The surface of the cell division protein ZapA that this nanobody covers has two parts: a pair of strands carrying basic side chains, joined by a short turn, and a neighboring, largely hydrophobic patch formed by two helices and the loop between them.

The ZapA target, from the Bacteroidota/Chlorobiota group, is: MESNQNIKLTIAGRPYRMAVSREEEETVRKASEVLNKTIIEYSNSFEYKDSQDLFAMIALQSVANSIRLEDEKSYKDKELESKLLGIDTLLVSHIEKI

The starting nanobody is: QLQLQESGPGLVKPSETLSLTCTVSGGSVTSKGYLWGWIRQPPGKGLEWIGHIVHNFGPYYNPSLENRVTISVDTSKNQFSLKLSSVTAADTAVYYCARGDISDSTENPDDFDYRGQGTLVTVSS

This is the structural model for those sequences.
Amino acid sequence: MESNQNIKLTIAGRPYRMAVSREEEETVRKASEVLNKTIIEYSNSFEYKDSQDLFAMIALQSVANSIRLEDEKSYKDKELESKLLGIDTLLVSHIEKI
Amino acid sequence: QLQLQESGPGLVKPSETLSLTCTVSGGSVTSKGYLWGWIRQPPGKGLEWIGHIVHNFGPYYNPSLENRVTISVDTSKNQFSLKLSSVTAADTAVYYCARGDISDSTENPDDFDYRGQGTLVTVSS
Repeated sequence: MESNQNIKLTIAGRPYRMAVSREEEETVRKASEVLNKTIIEYSNSFEYKDSQDLFAMIALQSVANSIRLEDEKSYKDKELESKLLGIDTLLVSHIEKI
Repeated sequence: QLQLQESGPGLVKPSETLSLTCTVSGGSVTSKGYLWGWIRQPPGKGLEWIGHIVHNFGPYYNPSLENRVTISVDTSKNQFSLKLSSVTAADTAVYYCARGDISDSTENPDDFDYRGQGTLVTVSS
């Protein structure tokens, strides 16, 4: 049975406590860092009414990127070749810059 | 250079509301990526985080105080404020306003990067 670790992440000034597996901990901590950076970038780049609008835009972009990466994985499995231009770096690099 | 200045009454009667304002100069309370907070130091004790606010994202409060605390921003005056209701002698402290980063631990007073000089508020009959 895998053990979970309780961690604290701060997003937009609010702490969130959650249990994560040791395998996932580094990824989840990195995601929180990227999310805080994205919050700043989007708040400078888009007009929004409140934080709900901003988080909706961030969530939409993240889900769209996830779908695109899944499609790229399927194509890569068939073609045998391809760059992952970053499943990690690729999330960063194929998110549109403003 | 950023400066924070606390203002408000130094004496508050028990059961009343403590009200303080922090005036921000050399920066803006609407600047992205920052949070604006209140901390206090009771006599002979360490610093205690009261709460903070991120503009457009709302406040987050110390759970031990949250039912008595309101923090708000006045963008037209470039100020943010603290209201602490139903005060007792235990609320006597030096109160500081402060700025921090939205990615830092908000529950640790040491994570604020700028702090005002502080103002003593005494709760007394």

Numbering runs sequentially along each chain and follows no antibody scheme. All structures here are computer models, and the binding outcomes are predicted from them, not measured.

At the start, Phe57 in the binder's CDR2 lies against target Ala12, Ile39, Ser51, Leu54 and Phe55. Binder His52 and Ile102 hydrogen-bond to the turn at target Gly13, while CDR3 residue Glu107 forms salt bridges with target Lys8 and Arg17. Each round alters the current lead, initially this design, and is judged against it.

Round 1 makes the substitution Asp104Ser in CDR3, where the aspartate only grazes target Thr10. Computed binding is essentially unchanged, and the lead stays. Ser104 gains a backbone hydrogen bond to Thr10, but neither that bond nor the lost charge appears to count for much.

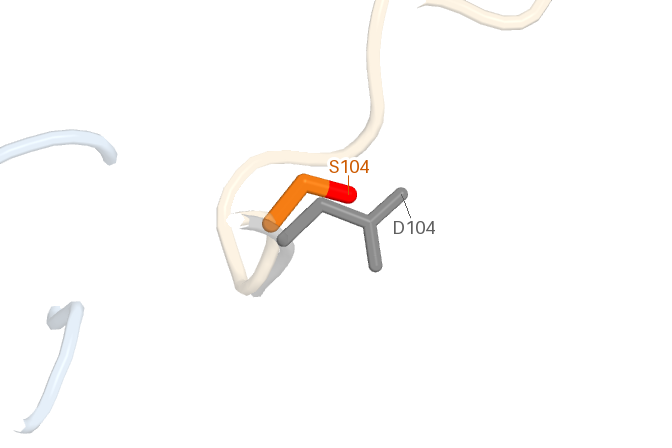
Asp104Ser, with the old side chain gray and the new one orange; target residues, blue in the close-ups, are too distant to appear here. Only one of the repeated predictions is pictured each time, with dashes for its possible hydrogen bonds; the discussion ignores those that don't recur across predictions.

Round 2 tests Asn56Lys in CDR2, replacing an asparagine in faint contact with target Tyr48 and Ser51. The substitution is predicted to improve binding and is carried forward. Lys56 rests against Tyr48 and hydrogen-bonds to its backbone, while its own backbone bonds to that of Ser51. The longer side chain probably reaches a part of the target loop that asparagine cannot.

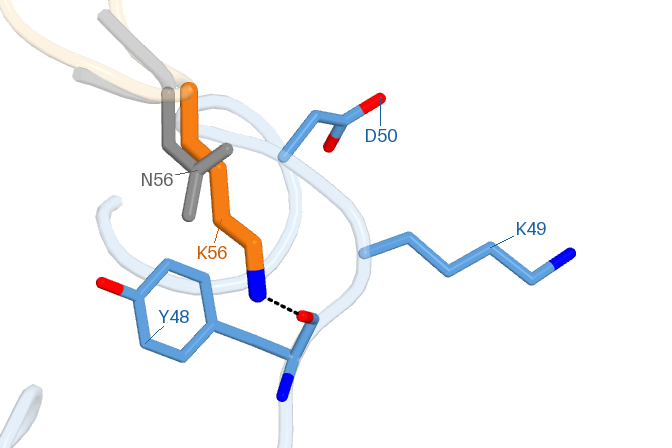
Asn56Lys beside target Tyr48, Lys49 and Asp50.

Round 3 alters CDR3 with Ile102Leu/Ser105His/Glu107Leu. On the target, Ile102 touches Ala12 and bonds to Gly13, Ser105 hydrogen-bonds to Lys8, and Glu107 pairs with Lys8 and Arg17. Computed binding goes down, and the set is dropped. New packing appears, including Leu102 on target Ile40 and His105 on target Arg29, and His105 bonds to the backbone of target Thr10. These gains probably fail to repay the lost salt bridges and the broken bonds to Gly13 and Lys8.

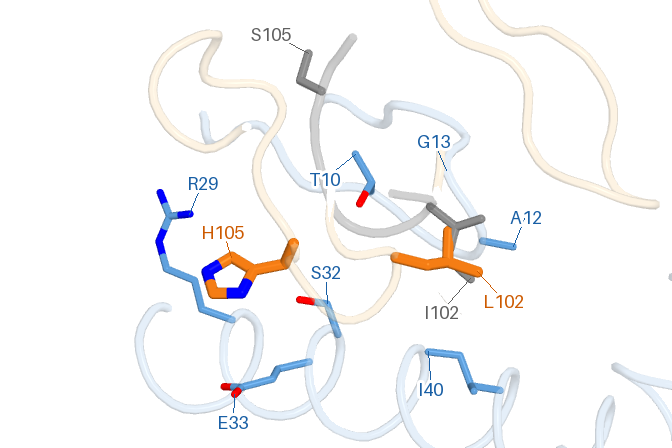
Ile102Leu and Ser105His with target Thr10, Ala12, Gly13, Arg29 and Ile40.

Round 4 changes that serine alone, with Ser105Tyr replacing the hydrogen-bond partner of target Lys8. This is predicted to impair binding and is not kept. The tyrosine merely brushes target Thr10, suggesting that a useful polar contact has been traded for a ring with little to rest on.

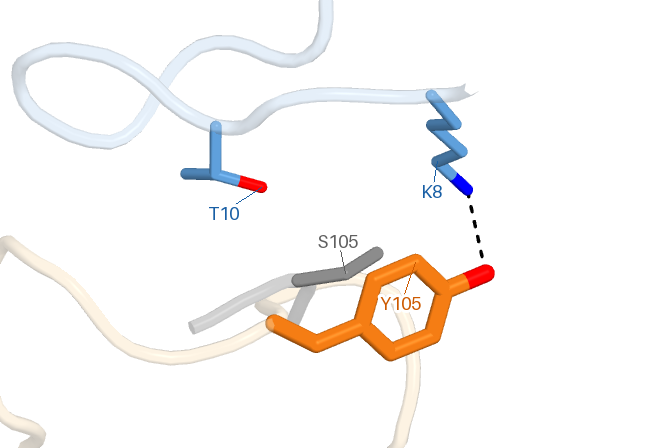
Ser105Tyr near target Lys8 and Thr10.

In round 5, Ile102Met/Glu107Asp changes the isoleucine at the target's turn and the glutamate between target Lys8 and Arg17. The pair is predicted to be tolerated, without displacing the lead. Met102 keeps the turn contacts and extends to target Asn36, Ile39 and Ile40, whereas the shorter Asp107 pairs only with Lys8. Added packing may offset the lost salt bridge.

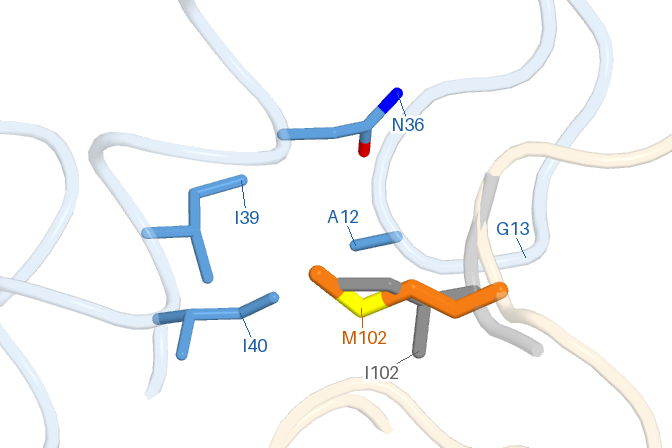
Ile102Met among target Ala12, Gly13, Asn36, Ile39 and Ile40.

Round 6 introduces Tyr60Asn/Ser103Arg. Tyr60 in CDR2 lies over target Arg14 and Pro15, and Ser103 in CDR3 meets target Asn36. Computed binding holds level, so neither is adopted. Asn60 gives up Pro15 but hydrogen-bonds to Arg14 and the backbone of target Gly13, perhaps an even exchange, and Arg103 still meets Asn36.

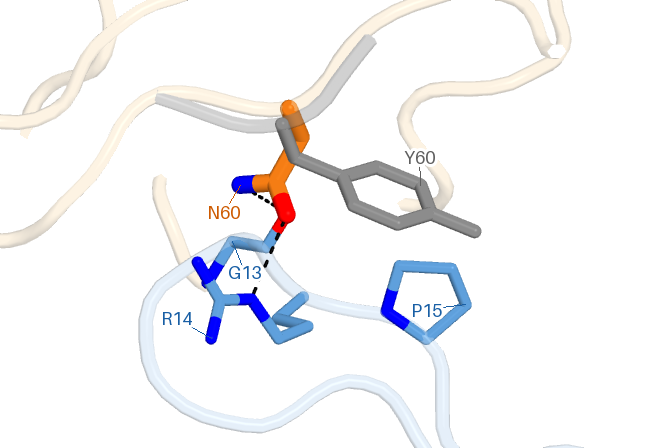
Tyr60Asn with target Gly13, Arg14 and Pro15.

Round 7 tries Ser103Lys alone at the same contact with target Asn36. It is predicted to be neutral, and the serine stays. Lysine also leans on Asn36, and its charge apparently finds no partner.

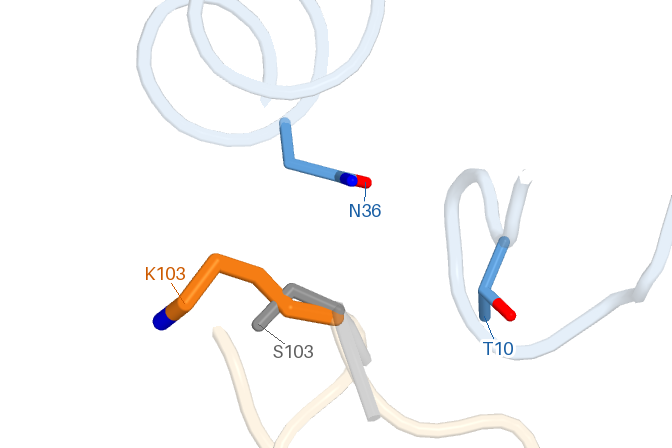
Ser103Lys near target Thr10 and Asn36.

Round 8 combines Val54His/Ile102Trp. Val54 in CDR2 skims target Ala12 and Gly13, the turn that Ile102 engages more closely. The pair is predicted to be severely damaging and is discarded. The nanobody can no longer be placed reliably on the target, so there are no new contacts to interpret. Crowding at the turn is plausible, but either larger side chain could be responsible.

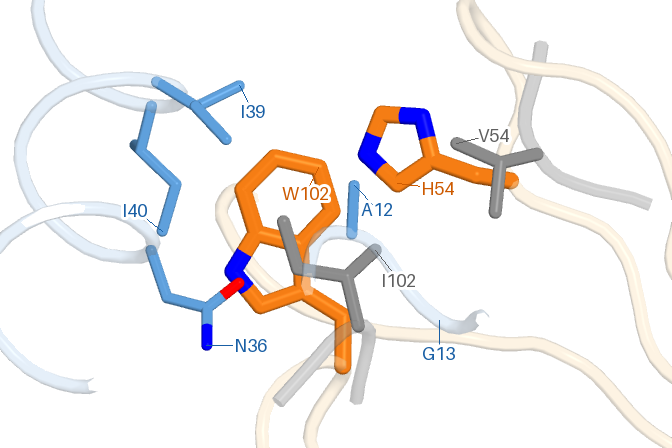
Val54His and Ile102Trp with target Ala12, Gly13, Asn36, Ile39 and Ile40.

Round 9 shortens two side chains with Lys32Ala/Ser103Gly. In the current lead, Lys32 of CDR1 contacts target Ser43, and Ser103 contacts target Asn36. Computed binding goes up, and both substitutions join Lys56 in the lead. Ala32 settles against target Ile40, while Gly103 has little contact. A methyl group may suit this hydrophobic helix surface better than a long charged chain, though the two effects cannot be separated.

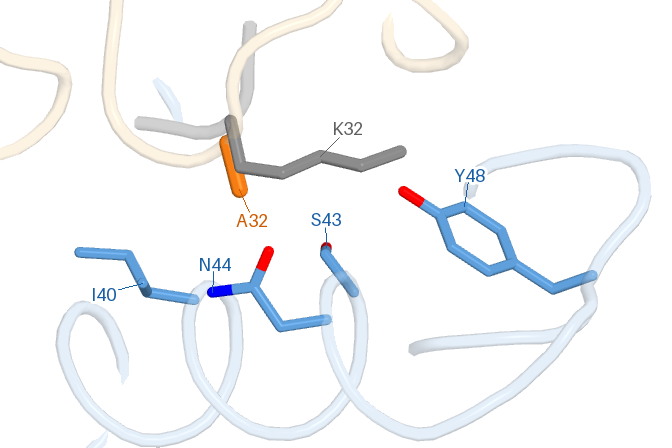
Lys32Ala near target Ile40, Ser43, Asn44 and Tyr48.

Round 10 makes Lys56Gln, replacing the lysine bonded to the backbones of target Tyr48 and Ser51. The change is predicted to destabilize the complex, so lysine remains. Gln56 still lies against Tyr48 but loses the hydrogen bonds, which suggests that packing alone does not account for the lysine's contribution.

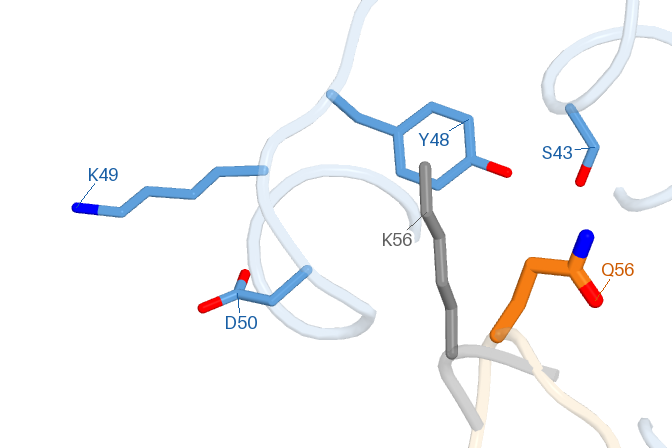
Lys56Gln with target Ser43, Tyr48, Lys49 and Asp50.

Round 11 tests Gly33Val/Phe57Tyr. Gly33 in CDR1 just reaches target Ile40, and Phe57 occupies the hydrophobic patch around target Ile39, Leu54 and Phe55. Computed binding falls sharply, and the lead stands. No dependable model of the complex emerges. The tyrosine hydroxyl may be unwelcome in the patch, or valine may not fit where glycine does.

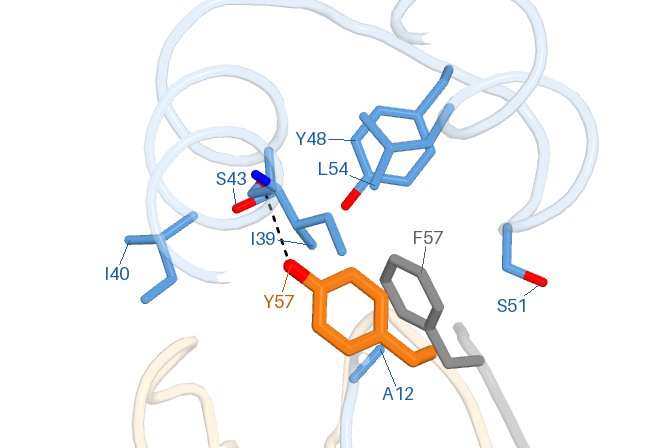
Phe57Tyr with target Ala12, Ile39, Tyr48, Ser51 and Leu54.

Round 12 brings His55Tyr/Ser105Asp/Asp111Asn. His55 in CDR2 and Asp111 in CDR3 make no lasting target contact, and Ser105 now only grazes target Thr10. The combination is predicted to stabilize the complex and becomes the current lead. Asp105 lies against target Lys8 and forms a salt bridge with it, while Tyr55 and Asn111 remain without steady partners. The charge pair is the likeliest explanation, although indirect effects of the other substitutions cannot be excluded.

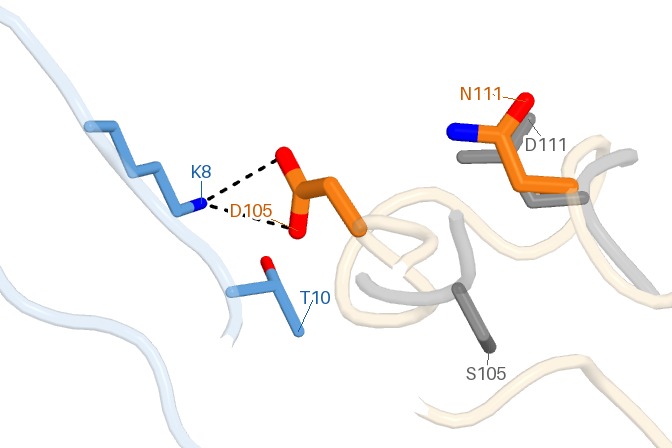
Ser105Asp and Asp111Asn, shown with target Lys8 and Thr10.

In round 13, Leu35Ala trims a CDR1 leucine that lightly touches target Gly13. The substitution is predicted to be tolerated but offers no gain, and leucine is kept. Ala35 has no persistent contact, so the original one probably contributes little.

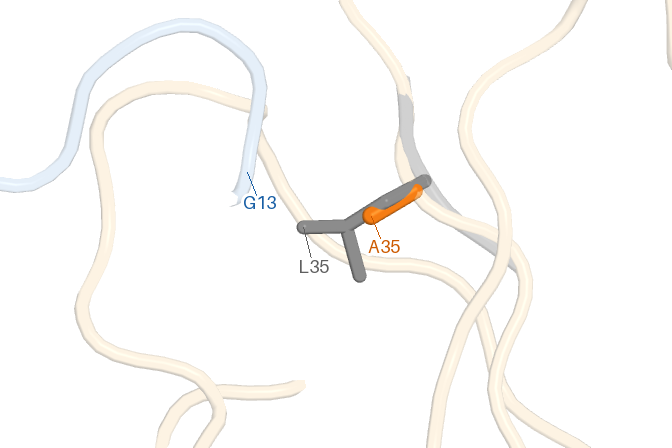
Leu35Ala near target Gly13.

Round 14 applies Ala32Gly/Lys56Asn/Asp104Ser. Ala32 rests on target Ile40, Lys56 bonds to target Tyr48 and Ser51, and Asp104 skirts target Thr10. The set is predicted to impair binding greatly and is rejected. Gly32 retains only glancing contacts, and Asn56 keeps the Ser51 bond but loses the one to Tyr48. Ser104 still only skirts Thr10 and is neutral alone in round 1, so positions 32 and 56 are the likelier causes.

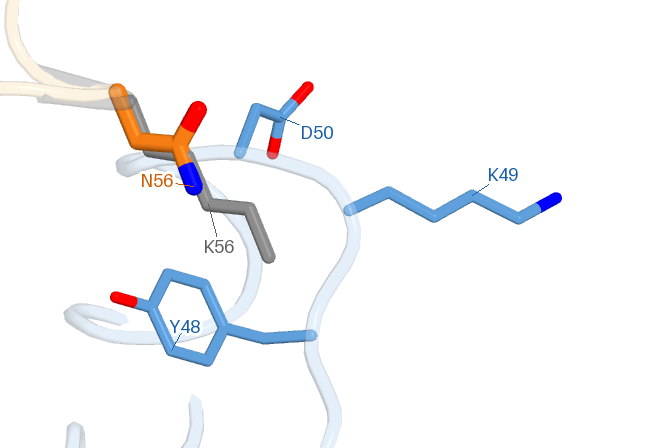
Lys56Asn beside target Tyr48, Lys49 and Asp50.

Round 15 reworks CDR2 with Lys56Tyr/Phe57Tyr/Tyr60Ile, at residues that respectively contact the target's Tyr48 loop, its hydrophobic patch, and its Arg14 and Pro15. Computed binding drops steeply, and none is retained. Tyr56 adds packing but lacks the hydrogen bond to Tyr48, and Ile60 loses Pro15. Tyr57 leaves target Ile39 and Leu54 and hydrogen-bonds to target Tyr16, as though its hydroxyl draws the ring toward polar surroundings. Any of these shifts could contribute.

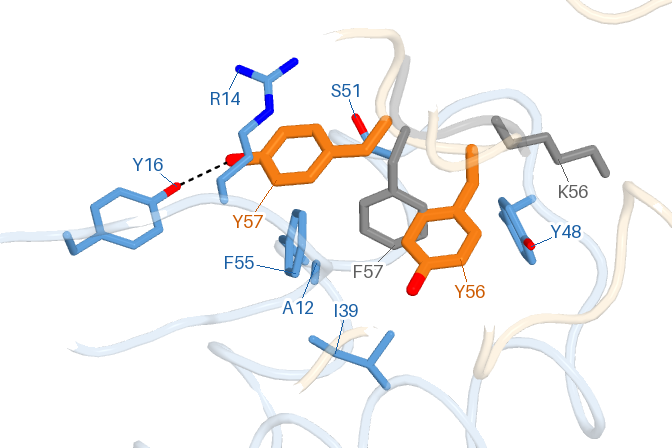
Lys56Tyr and Phe57Tyr with target Arg14, Tyr16, Ile39, Tyr48 and Phe55.

Round 16 examines His52Ala/Phe57Leu/Gly103His. His52 bonds to the backbone of target Gly13, Phe57 spans the hydrophobic patch, and Gly103 scarcely meets target Thr10 and Asn36. These changes are predicted to destabilize the complex strongly, leaving the lead in place. His103 gains contact with Asn36, but Ala52 loses the hydrogen bond and Leu57 reaches only target Ser51 and Leu54. The missing bond and the underfilled patch are both plausible causes.

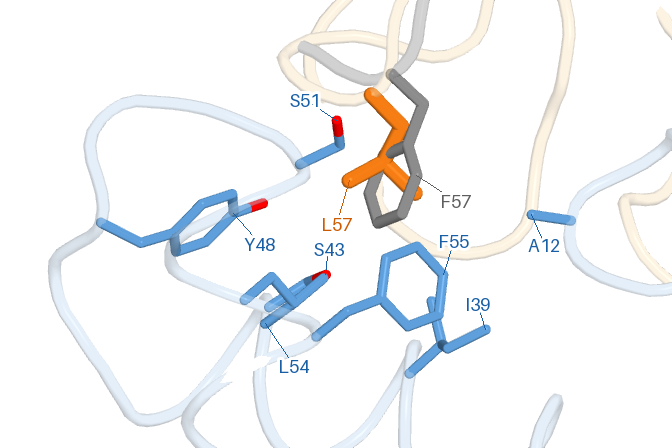
Phe57Leu with target Ala12, Ile39, Ser51, Leu54 and Phe55.

Round 17 makes the single substitution Phe57Trp, at the ring that contacts target Ala12, Ile39, Ser51, Leu54 and Phe55. It is predicted to be damaging, and phenylalanine stays. Trp57 touches the same residues, so the contacts do not explain the result. The larger ring may simply fit less comfortably.

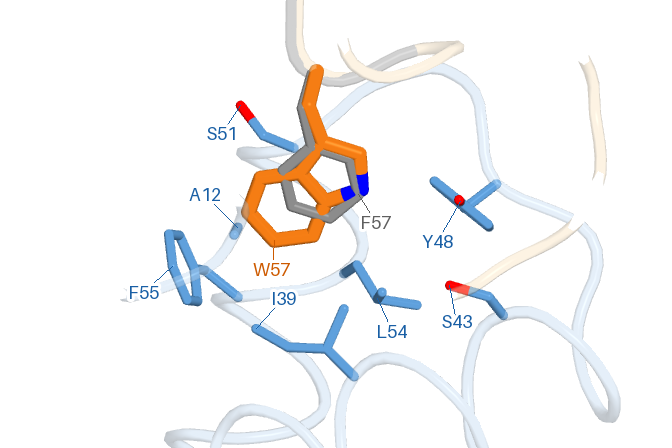
Phe57Trp among target Ala12, Ile39, Ser51, Leu54 and Phe55.

Round 18 tries Gly33Asn/Gly103Arg/Asp104Ser, at residues in only marginal contact with target Ile40, Asn36 and Thr10. Computed binding goes down, and the set is not adopted. Asn33 and Arg103 now press on Ile40 and Asn36 respectively, but binder Ala32 loses Ile40, and binder Ile102 shifts from target Ile39 to Ile40. Adding side chains at the glycines may disturb the packing of their neighbors.

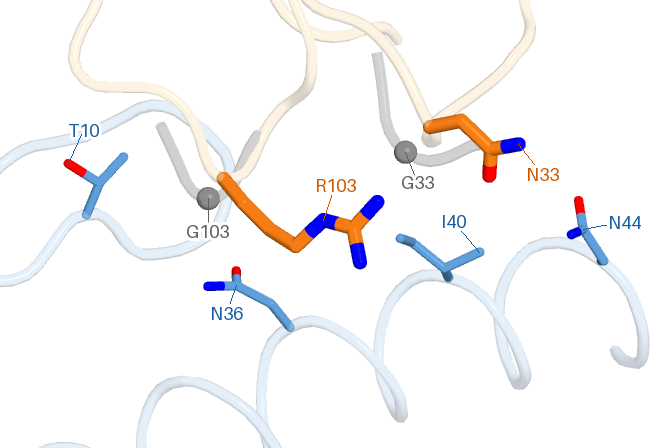
Gly33Asn and Gly103Arg with target Thr10, Asn36, Ile40 and Asn44.

The best design overall is the lead from round 12, which carries Lys32Ala/His55Tyr/Asn56Lys/Ser103Gly/Ser105Asp/Asp111Asn. It is predicted to bind far better than the starting nanobody, although confidence in its modeled interface is only moderate.

Its sequence is: QLQLQESGPGLVKPSETLSLTCTVSGGSVTSAGYLWGWIRQPPGKGLEWIGHIVYKFGPYYNPSLENRVTISVDTSKNQFSLKLSSVTAADTAVYYCARGDIGDDTENPDNFDYRGQGTLVTVSS

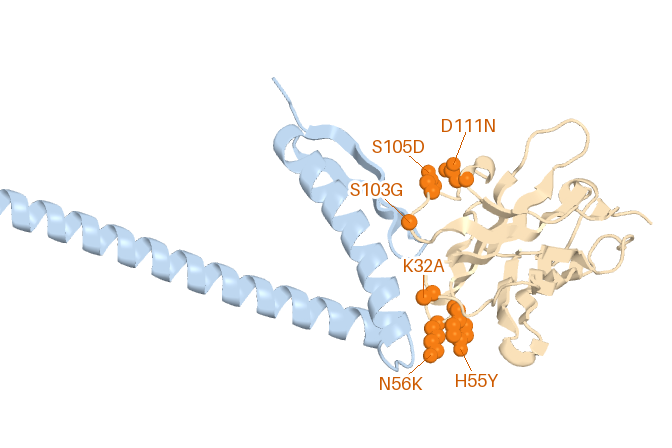
The whole final complex, with the target pale blue, the binder pale orange and the side chains that differ from the start as orange spheres.

Against this ZapA surface, the predictions favor phenylalanine at binder position 57, covering the hydrophobic patch at target Ile39, Leu54 and Phe55. Tryptophan is predicted to impair binding there, and tyrosine and leucine appear only in combinations that fare much worse. At position 56 they favor lysine, the only residue tried that hydrogen-bonds to the backbone of target Tyr48.

Along the strands, the favored design sets acidic side chains at binder positions 105 and 107 against target Lys8, with Glu107 also reaching target Arg17. It holds the turn at target Gly13 through His52 and the backbone of Ile102, and covers target Arg14 and Pro15 with Tyr60. Methionine at 102, aspartate at 107 and asparagine at 60 appear acceptable in the pairs tested. Facing target Asn36 and Ile40, small residues at binder positions 32, 33 and 103 are favored as a group, although 103 also tolerates a long basic side chain in an earlier lead. The predictions argue against an aromatic ring at 105, against enlarging 54 and 102 together, and against giving up the charge pairs for extra packing.